The target was antibiotic biosynthesis monooxygenase from an Anaerolineales bacterium.

Target sequence: MKNKHGGNVSATTIKRIGTMTAQPDKGDELAAFAREIIMPALQMAEGCLSCELLRSQSDPNTIMIIEHWTSEAHHQASVKHIRPEDIQRVMGLLAGAPAGDYYHSLTLFQADHAE

Starting minibinder sequence: MLSPKEFKEELGEFLFKGILMYVKFSNLPVTEEEIENIVEDSGNDLKIIYEFLAEKLKKKGFDEAMLESLKKFLEEVKKEFIKEQYEKYLKEKQ

Predicted complex (target, then binder):
């Protein structure tokens, strides 16, 4: 179902879409790090409403995390839930700096309920 | 073994990459240019780098736990660089 207020879909919450690309042959390690370290930290973080970890089919060294936050500030503060030594360790897995942006939702469609 | 000049240059690059990664990981309000400048101007001094970054983050309302995370991260980055240099030295002696 589409939002009735076409011009007012960006209320008080925000989406973060971030990507990380591993060095050659480090994709499994990066995916495991994201699953075991990043996702639990986001789950503990104040203001995290939902989160999905994705892995690119065309480039298995690339992951994406689609996050829904109460605010940008809540997302920014979430890094404190990851140990500094784990943040340093991911430096050794990445081909470059993480990338990402914030998005306001314009519309959402969900299919019929299963059963 | 790296000369003193080469050691300083490589440590600076390692610190720059680490800080940029940390900033981009959580989208902190610090520009790449600001990171480059503070690493260079500080002479790679972690205390000076931390004080600059912490001041910017405090002004944006980040709390003490966040500042402590940043401080410990900077320490981990430098520690890793030094470890890598020592391991290179040991391999060269073999």
């Amino acid at each position: 179902m589409k939002n009735k207020h076409g011009g007012n879909v960006s209320a008080t919450t925000i989406k973060r879409i971030g990507t990380m690309t591993a060095q050659p042959d480090k994709g499994d390690e990066l995916a495991a790090f994201a699953r075991e370290i990043i996702m639990p930290a986001l789950q503990m973080a104040e203001g995290c409403l939902s989160c999905e970890l994705l892995r690119s089919q065309s480039d298995p060294n690339t992951i994406m995390i689609i996050e829904h936050w109460t605010s940008e500030a809540h997302h920014q503060a979430s890094v404190k839930h990851i140990r500094p030594e784990d943040i340093q360790r991911v430096m050794g897995l990445l081909a470059g700096a993480p990338a990402g942006d914030y998005y306001h939702s314009l519309t959402l469609f969900q299919a019929d309920h299963a059963e | 073994m790296l000369s003193p000049k080469e050691f300083k240059e490589e440590l600076g690059e390692f610190l720059f990459k680490g800080i940029l990664m940390y900033v981009k990981f959580s989208n902190l309000p610090v520009t790449e240019e600001e990171i480059e400048n503070i690493v260079e101007d500080s002479g790679n001094d972690l205390k000076i780098i931390y004080e600059f970054l912490a001041e910017k983050l405090k002004k944006k309302g980040f709390d003490e736990a966040m500042l402590e995370s940043l401080k410990k991260f900077l320490e981990e980055v430098k520690k890793e660089f030094i470890k890598e240099q020592y391991e290179k030295y040991l391999k060269e002696k073999q």

All structures and binding effects here are model predictions, and experiments might show otherwise.

## Variant 1

If S26A were made, binding would probably improve, so this variant became the baseline. In the binder's first helix, Ser26 had touched target Gln76 and Val79; alanine kept only Val79, while binder Lys24 gained a backbone hydrogen bond to target Arg16. A small nonpolar side chain plausibly suited the neighboring valine better than a hydroxyl did.

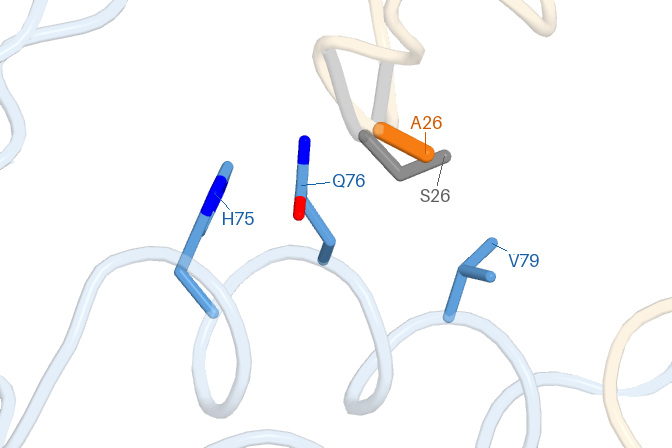
Binder S26A near target His75, Gln76 and Val79, with the old side chain gray, the new one orange and target residues blue. Throughout, dashed lines are the polar contacts of just the one model drawn; the text goes by what most predictions agree on, which may be fewer bonds.

## Variant 2

With F25M, K60A and K72E in place, predicted binding fell, and the baseline stood. Binder Phe25 had lain against target Met20, Ile38, Val79, Ile82 and Pro98; methionine exchanged this packing for a backbone hydrogen bond to target His75. Binder position 72 lost target Pro84, while position 60 had no steady contact either way. Either loss of packing could have contributed.

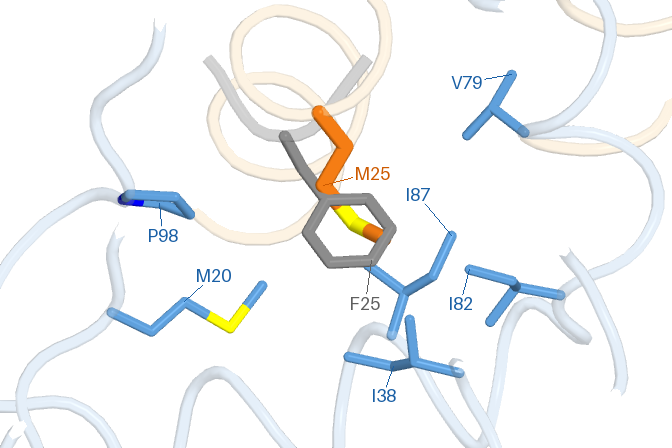
Binder F25M among target Met20, Ile38, Val79, Ile82, Ile87 and Pro98.

## Variant 3

With G18M, E80L and E84Q, the binder was predicted to bind far more avidly, and all three were carried forward. Binder Gly18 had only grazed target Met91, whereas methionine reached Pro84, Ile87, Gln88 and Met91 along a target helix. In the binder's fourth helix, Leu80 rested on target Pro84 and Glu85 in place of Gln88, which now formed a hydrogen bond with binder Gln84. Filling a gap and removing negative charge near target Glu85 probably helped, though the individual contributions could not be separated.

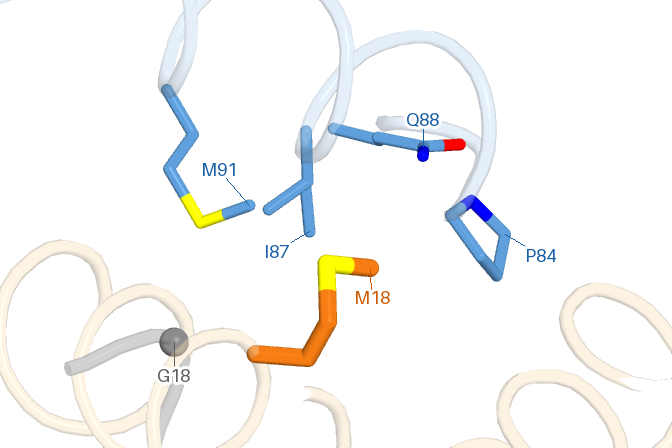
Binder G18M beside target Pro84, Ile87, Gln88 and Met91.

## Variant 4

When F73Y was introduced, the modelled complex was about as tight as before, and the baseline was retained. Both rings lay against target Pro84 and Ile87, and the added hydroxyl found no hydrogen-bond partner on the target.

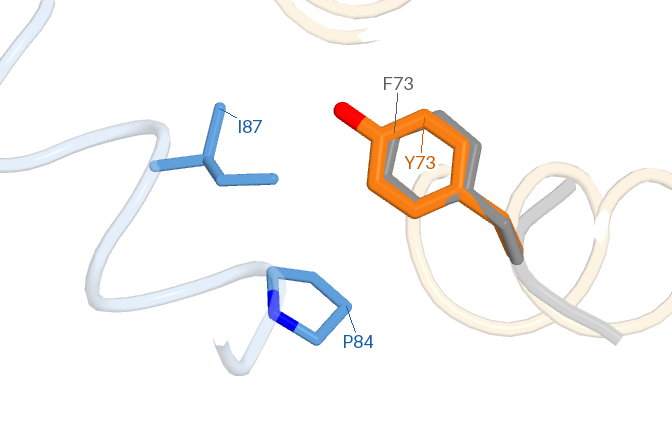
Binder F73Y beside target Pro84 and Ile87.

## Variant 5

The combination of F25M, K79E and L80E was predicted to destabilize binding and was set aside. Binder Met25 touched target Ile82 and Ile87 but covered less surface than phenylalanine had. Binder Glu80 gave up leucine's packing and brought a like charge close to target Glu85, a likely source of repulsion. Binder position 79 made no steady contact.

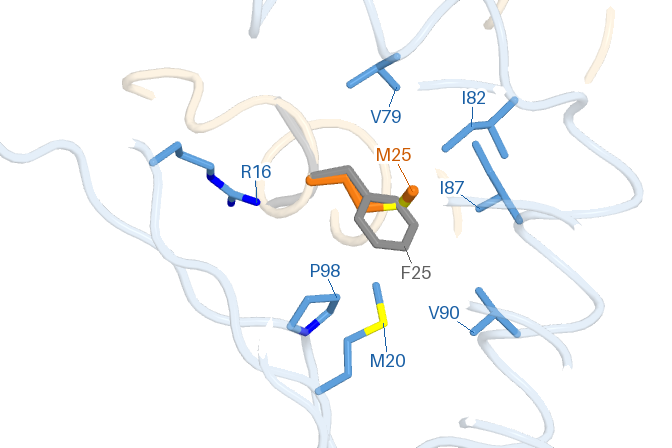
Binder F25M with target residues including Met20, Val79, Ile82 and Ile87.

## Variant 6

The M18Y, A26S and Q84E form gripped the target far less tightly in the prediction and was discarded. Binder Tyr18 kept methionine's partners, Glu84 still bonded to target Gln88, and Ser26 added backbone hydrogen bonds to target Gln76 and Tyr102. These contacts did not explain the decline, although binder Phe14 and Phe25 lost some packing, and serine had already proved less favorable than alanine.

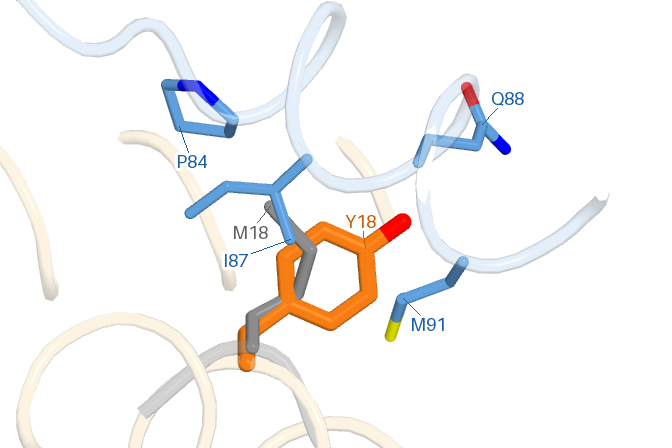
Binder M18Y beside target Pro84, Ile87, Gln88 and Met91.

## Variant 7

If M18G, A26S and L80Q were made, binding would probably be severely compromised, so the baseline stayed. Binder Gly18 merely brushed target Met91, and binder Gln80 moved from target Pro84 and Glu85 to Gln88. Binder Ser26 still touched target Val79. Uncovering the nonpolar face of the target helix was a likely cause.

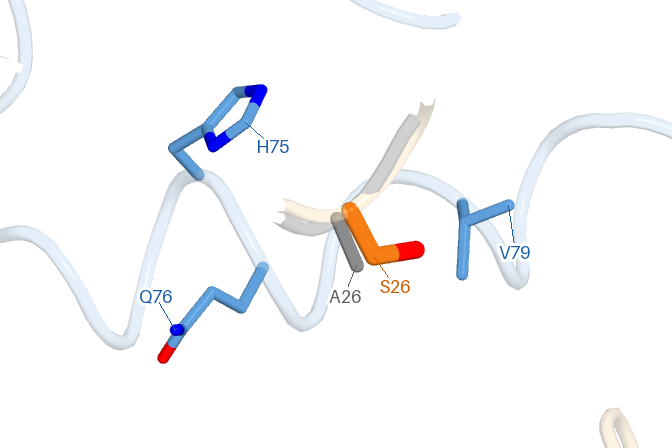
Binder A26S near target His75, Gln76 and Val79.

## Variant 8

With L80R in place, predicted binding fell steeply, and leucine was kept. Arginine still lay against target Pro84 and Glu85 and added a hydrogen bond to Gln88, but formed no salt bridge with Glu85. Elsewhere, binder Phe25 lost target Val79, and binder Asn27 lost its bond to the target Gly100 backbone. This lone replacement suggested that nonpolar character mattered more at position 80 than an opposite charge.

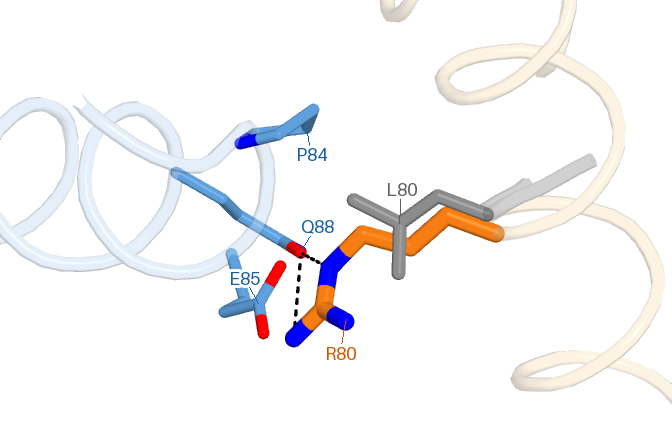
Binder L80R beside target Pro84, Glu85 and Gln88.

## Variant 9

With K17W, K24W and F25Q, the binder was expected to bind far less avidly, and none was adopted. Binder Trp17 simply kept target Met91, while Trp24 gained target Met20 and Ala99 but lost Ala97. Binder Gln25 hydrogen-bonded to target His75 and Ser78 but left Met20, Ile87, Val90 and Pro98. A polar amide may have been a poor match for this largely hydrophobic site, though the tryptophans could also have contributed.

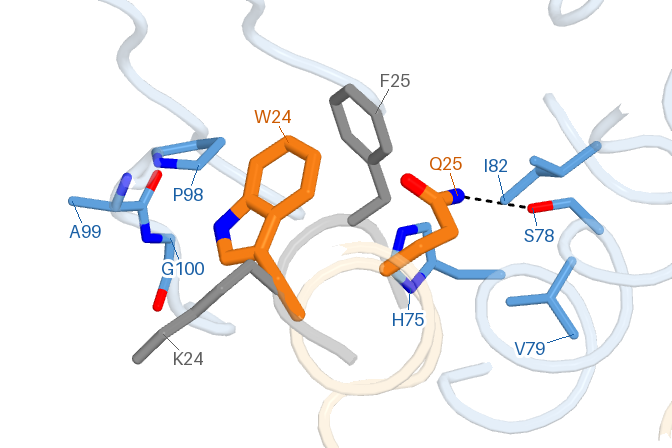
Binder F25Q and K24W with target residues including His75, Ser78, Pro98 and Ala99.

## Variant 10

When M21L, F25W and E76D were introduced, the modelled complex was much weaker, leaving the baseline unchanged. Binder Leu21 no longer reached target Leu94, and the shorter Asp76 scarcely met target Pro84. Binder Trp25 gained target Ile38 and Ile82 but lost Met20, Ile87, Val90 and Pro98. Each replacement preserved the general chemistry, which pointed to reach and shape as the difficulty.

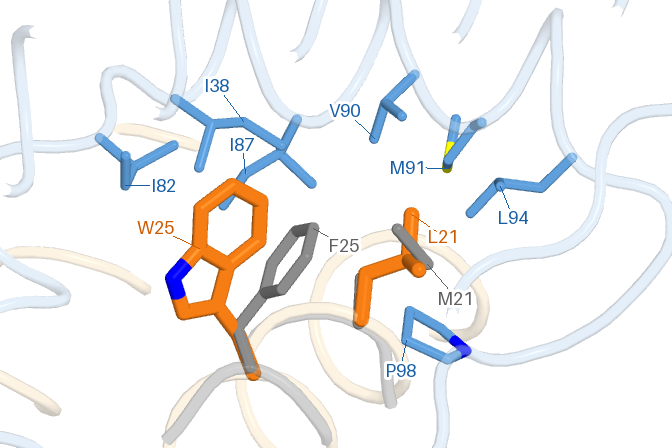
Binder F25W and M21L with target residues including Ile38, Ile82, Ile87 and Leu94.

## Variant 11

Together, M21Y, K24R and A26Y were predicted to destabilize binding and were not retained. Binder Tyr21 gained target Ala97 and a hydrogen bond to the Gly96 backbone but lost Ile87, while binder Arg24 lost target Ala97. Binder Tyr26 spread over target His75, Ser78, Val79 and Ile82, perhaps crowding binder Phe25, which lost its hold on target His75, Val79 and Ile87.

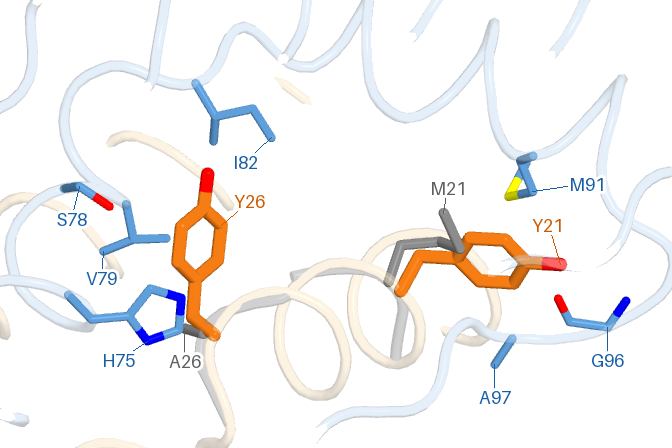
Binder M21Y and A26Y with target residues including His75, Val79, Met91 and Gly96.

## Variant 12

The F25M, A26G and E51K form was predicted to grip the target about as tightly as the baseline, which stayed in place. Binder Met25 kept target Met20, Ile87 and the backbone bond to His75. Binder Gly26 only skimmed the surface, binder Leu28 gained target Gln76, and binder position 51 had no steady contact. Methionine at position 25 was thus tolerated in this company.

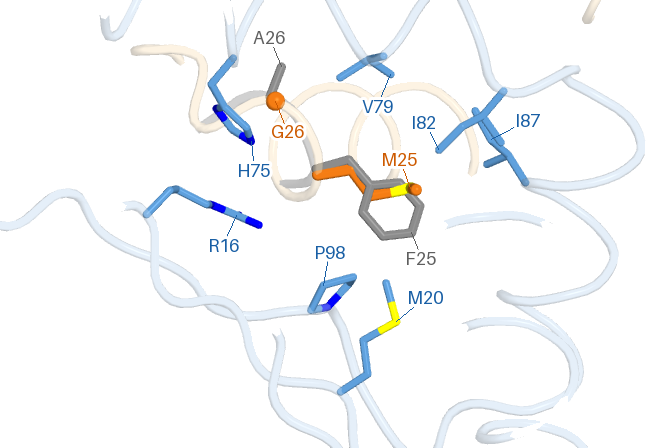
Binder F25M and A26G with target residues including Met20, His75, Val79 and Ile87.

## Variant 13

If K17R, M18L and L80T were made, binding would probably suffer badly, so they were left out. Binder Arg17 touched target Met91 as lysine had. Binder Leu18, however, lost target Ile87 and Gln88, and binder Thr80 lost target Pro84. The shorter, branched side chains apparently covered the target helix less completely.

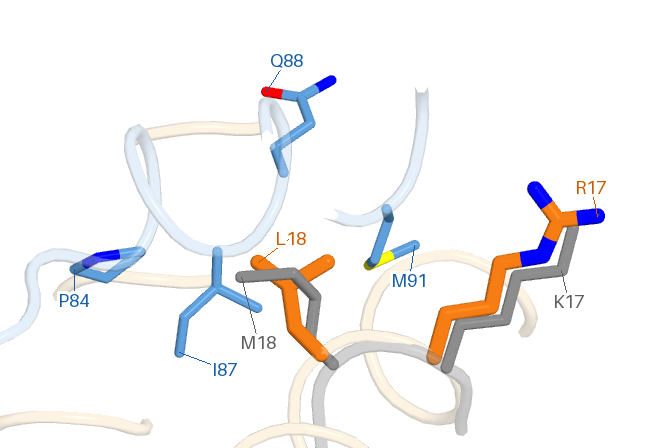
Binder M18L and K17R beside target Pro84, Ile87, Gln88 and Met91.

## Variant 14

With F25M, S69L and F73Y in place, predicted binding rose, and this variant became the baseline. Binder Ser69 had hardly reached target Lys80, whereas leucine lay against both Ala77 and Lys80. Binder Tyr73 kept the phenylalanine's partners, and Met25 retained only target Ile87 and the backbone bond to His75. Since F73Y alone had been neutral and F25M had accompanied no earlier gain, the new leucine packing was the likeliest explanation, though it was not tested alone.

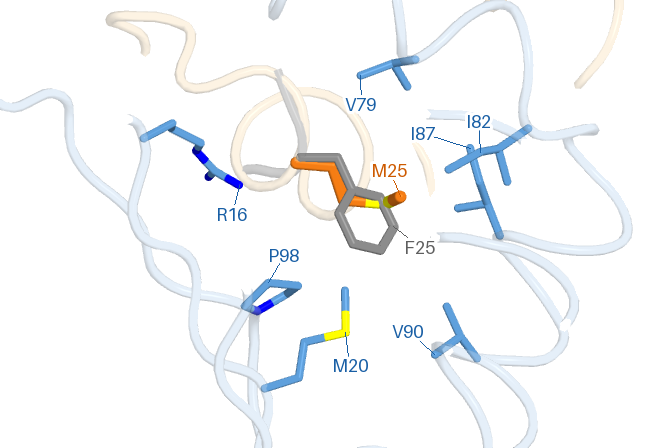
Binder F25M with target residues including Met20, Val79, Ile87 and Pro98.

## Variant 15

With L69I, the binder was expected to bind much as before, so leucine remained. Isoleucine met the same target Ala77 and Lys80, and binder Met25 and Ala26 picked up target Val79 without evident benefit. The site seemed to accept either branching pattern.

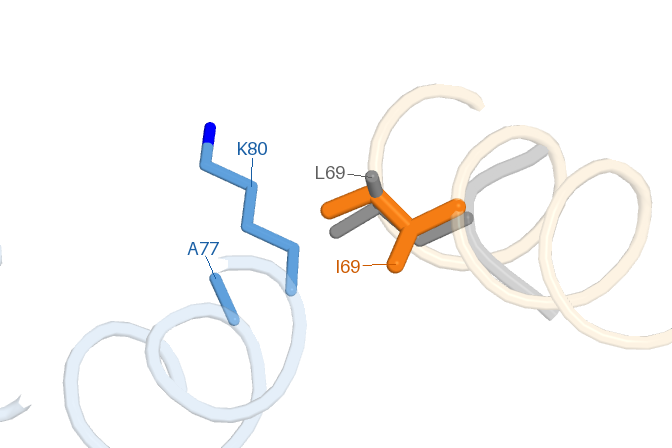
Binder L69I beside target Ala77 and Lys80.

## Variant 16

When Y73F was introduced, the modelled complex was essentially no different, and tyrosine stayed. Contacts with target Pro84 and Ile87 persisted, again suggesting that the hydroxyl was dispensable.

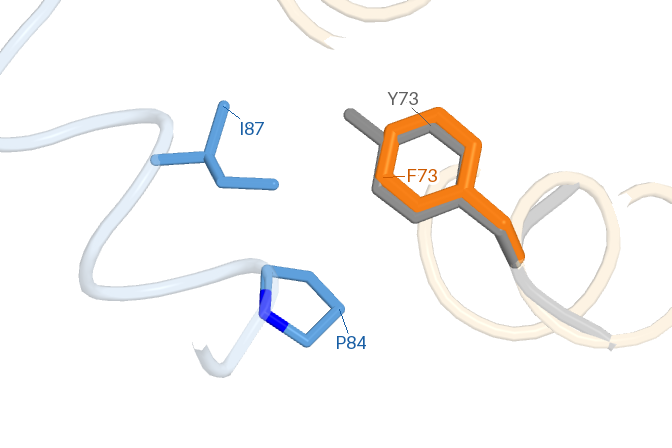
Binder Y73F beside target Pro84 and Ile87.

## Variant 17

The combination of M18S, Y73W and Q84I was predicted to be strongly destabilizing for binding and was dropped. Binder Ser18 made only glancing contact with the target helix, and binder Ile84 could not hydrogen-bond to target Gln88. Binder Trp73 kept its packing and bonded to the target Ile82 backbone, but binder Leu69 lost target Ala77. The losses probably outweighed the new bond.

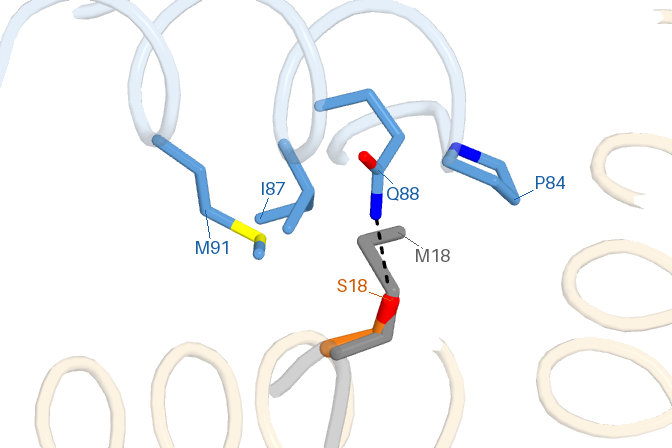
Binder M18S beside target Pro84, Ile87, Gln88 and Met91.

## Variant 18

The Y22D, E76S and L80R form was predicted to grip far less tightly and was rejected. In the baseline, binder Tyr22 had rested on target Val79, Glu76 on target Pro84, and Leu80 on target Pro84 and Glu85. The variant could not be placed reliably on the target, so its contacts were unknown, but L80R alone had already been very unfavorable.

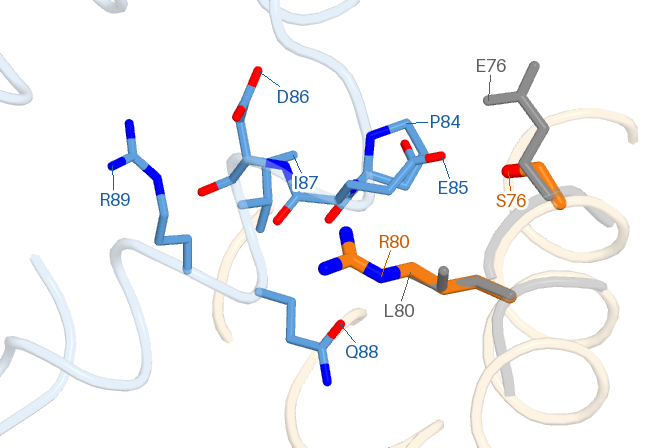
Binder L80R and E76S, laid onto the baseline's pose, near target residues Pro84 through Arg89.

## What the predictions favored

Variant 14 was the best design overall, carrying G18M, F25M, S26A, S69L, F73Y, E80L and E84Q. Its interface was confidently modelled, and its predicted binding was far better than the starting binder's.

Final sequence: MLSPKEFKEELGEFLFKMILMYVKMANLPVTEEEIENIVEDSGNDLKIIYEFLAEKLKKKGFDEAMLELLKKYLEEVKKLFIKQQYEKYLKEKQ

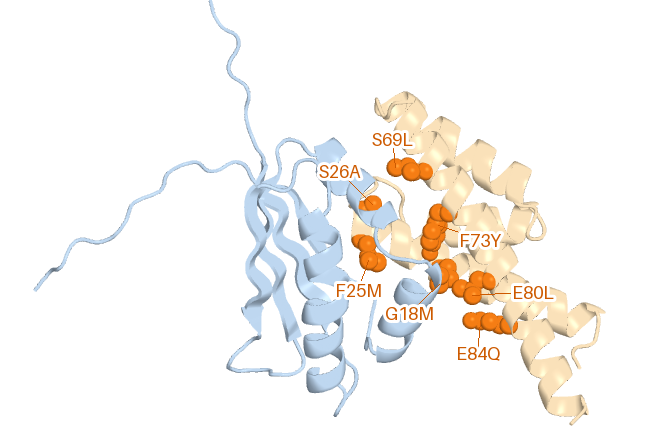
The final complex, with the target pale blue, the binder pale orange and side chains that differ from the start as orange spheres.

The predictions favored nonpolar coverage of the target surface formed by Pro84, Ile87 and Met91. On the binder, this meant long, flexible methionines at positions 18 and 21, phenylalanine or tyrosine at 73, and leucine at 80, with Gln84 supplying a hydrogen bond to target Gln88. Leucine or isoleucine suited binder position 69, against target Ala77 and Lys80. Binder position 25 accepted phenylalanine or, in some combinations, methionine, while position 26 favored alanine over serine.

The predictions disfavored charged or polar residues at binder position 80, departures from methionine at 18 or 21, glutamine or tryptophan at 25, and a bulky ring at 26, although most of these were tested only in combination. Added hydrogen bonds generally did not make up for lost hydrophobic packing.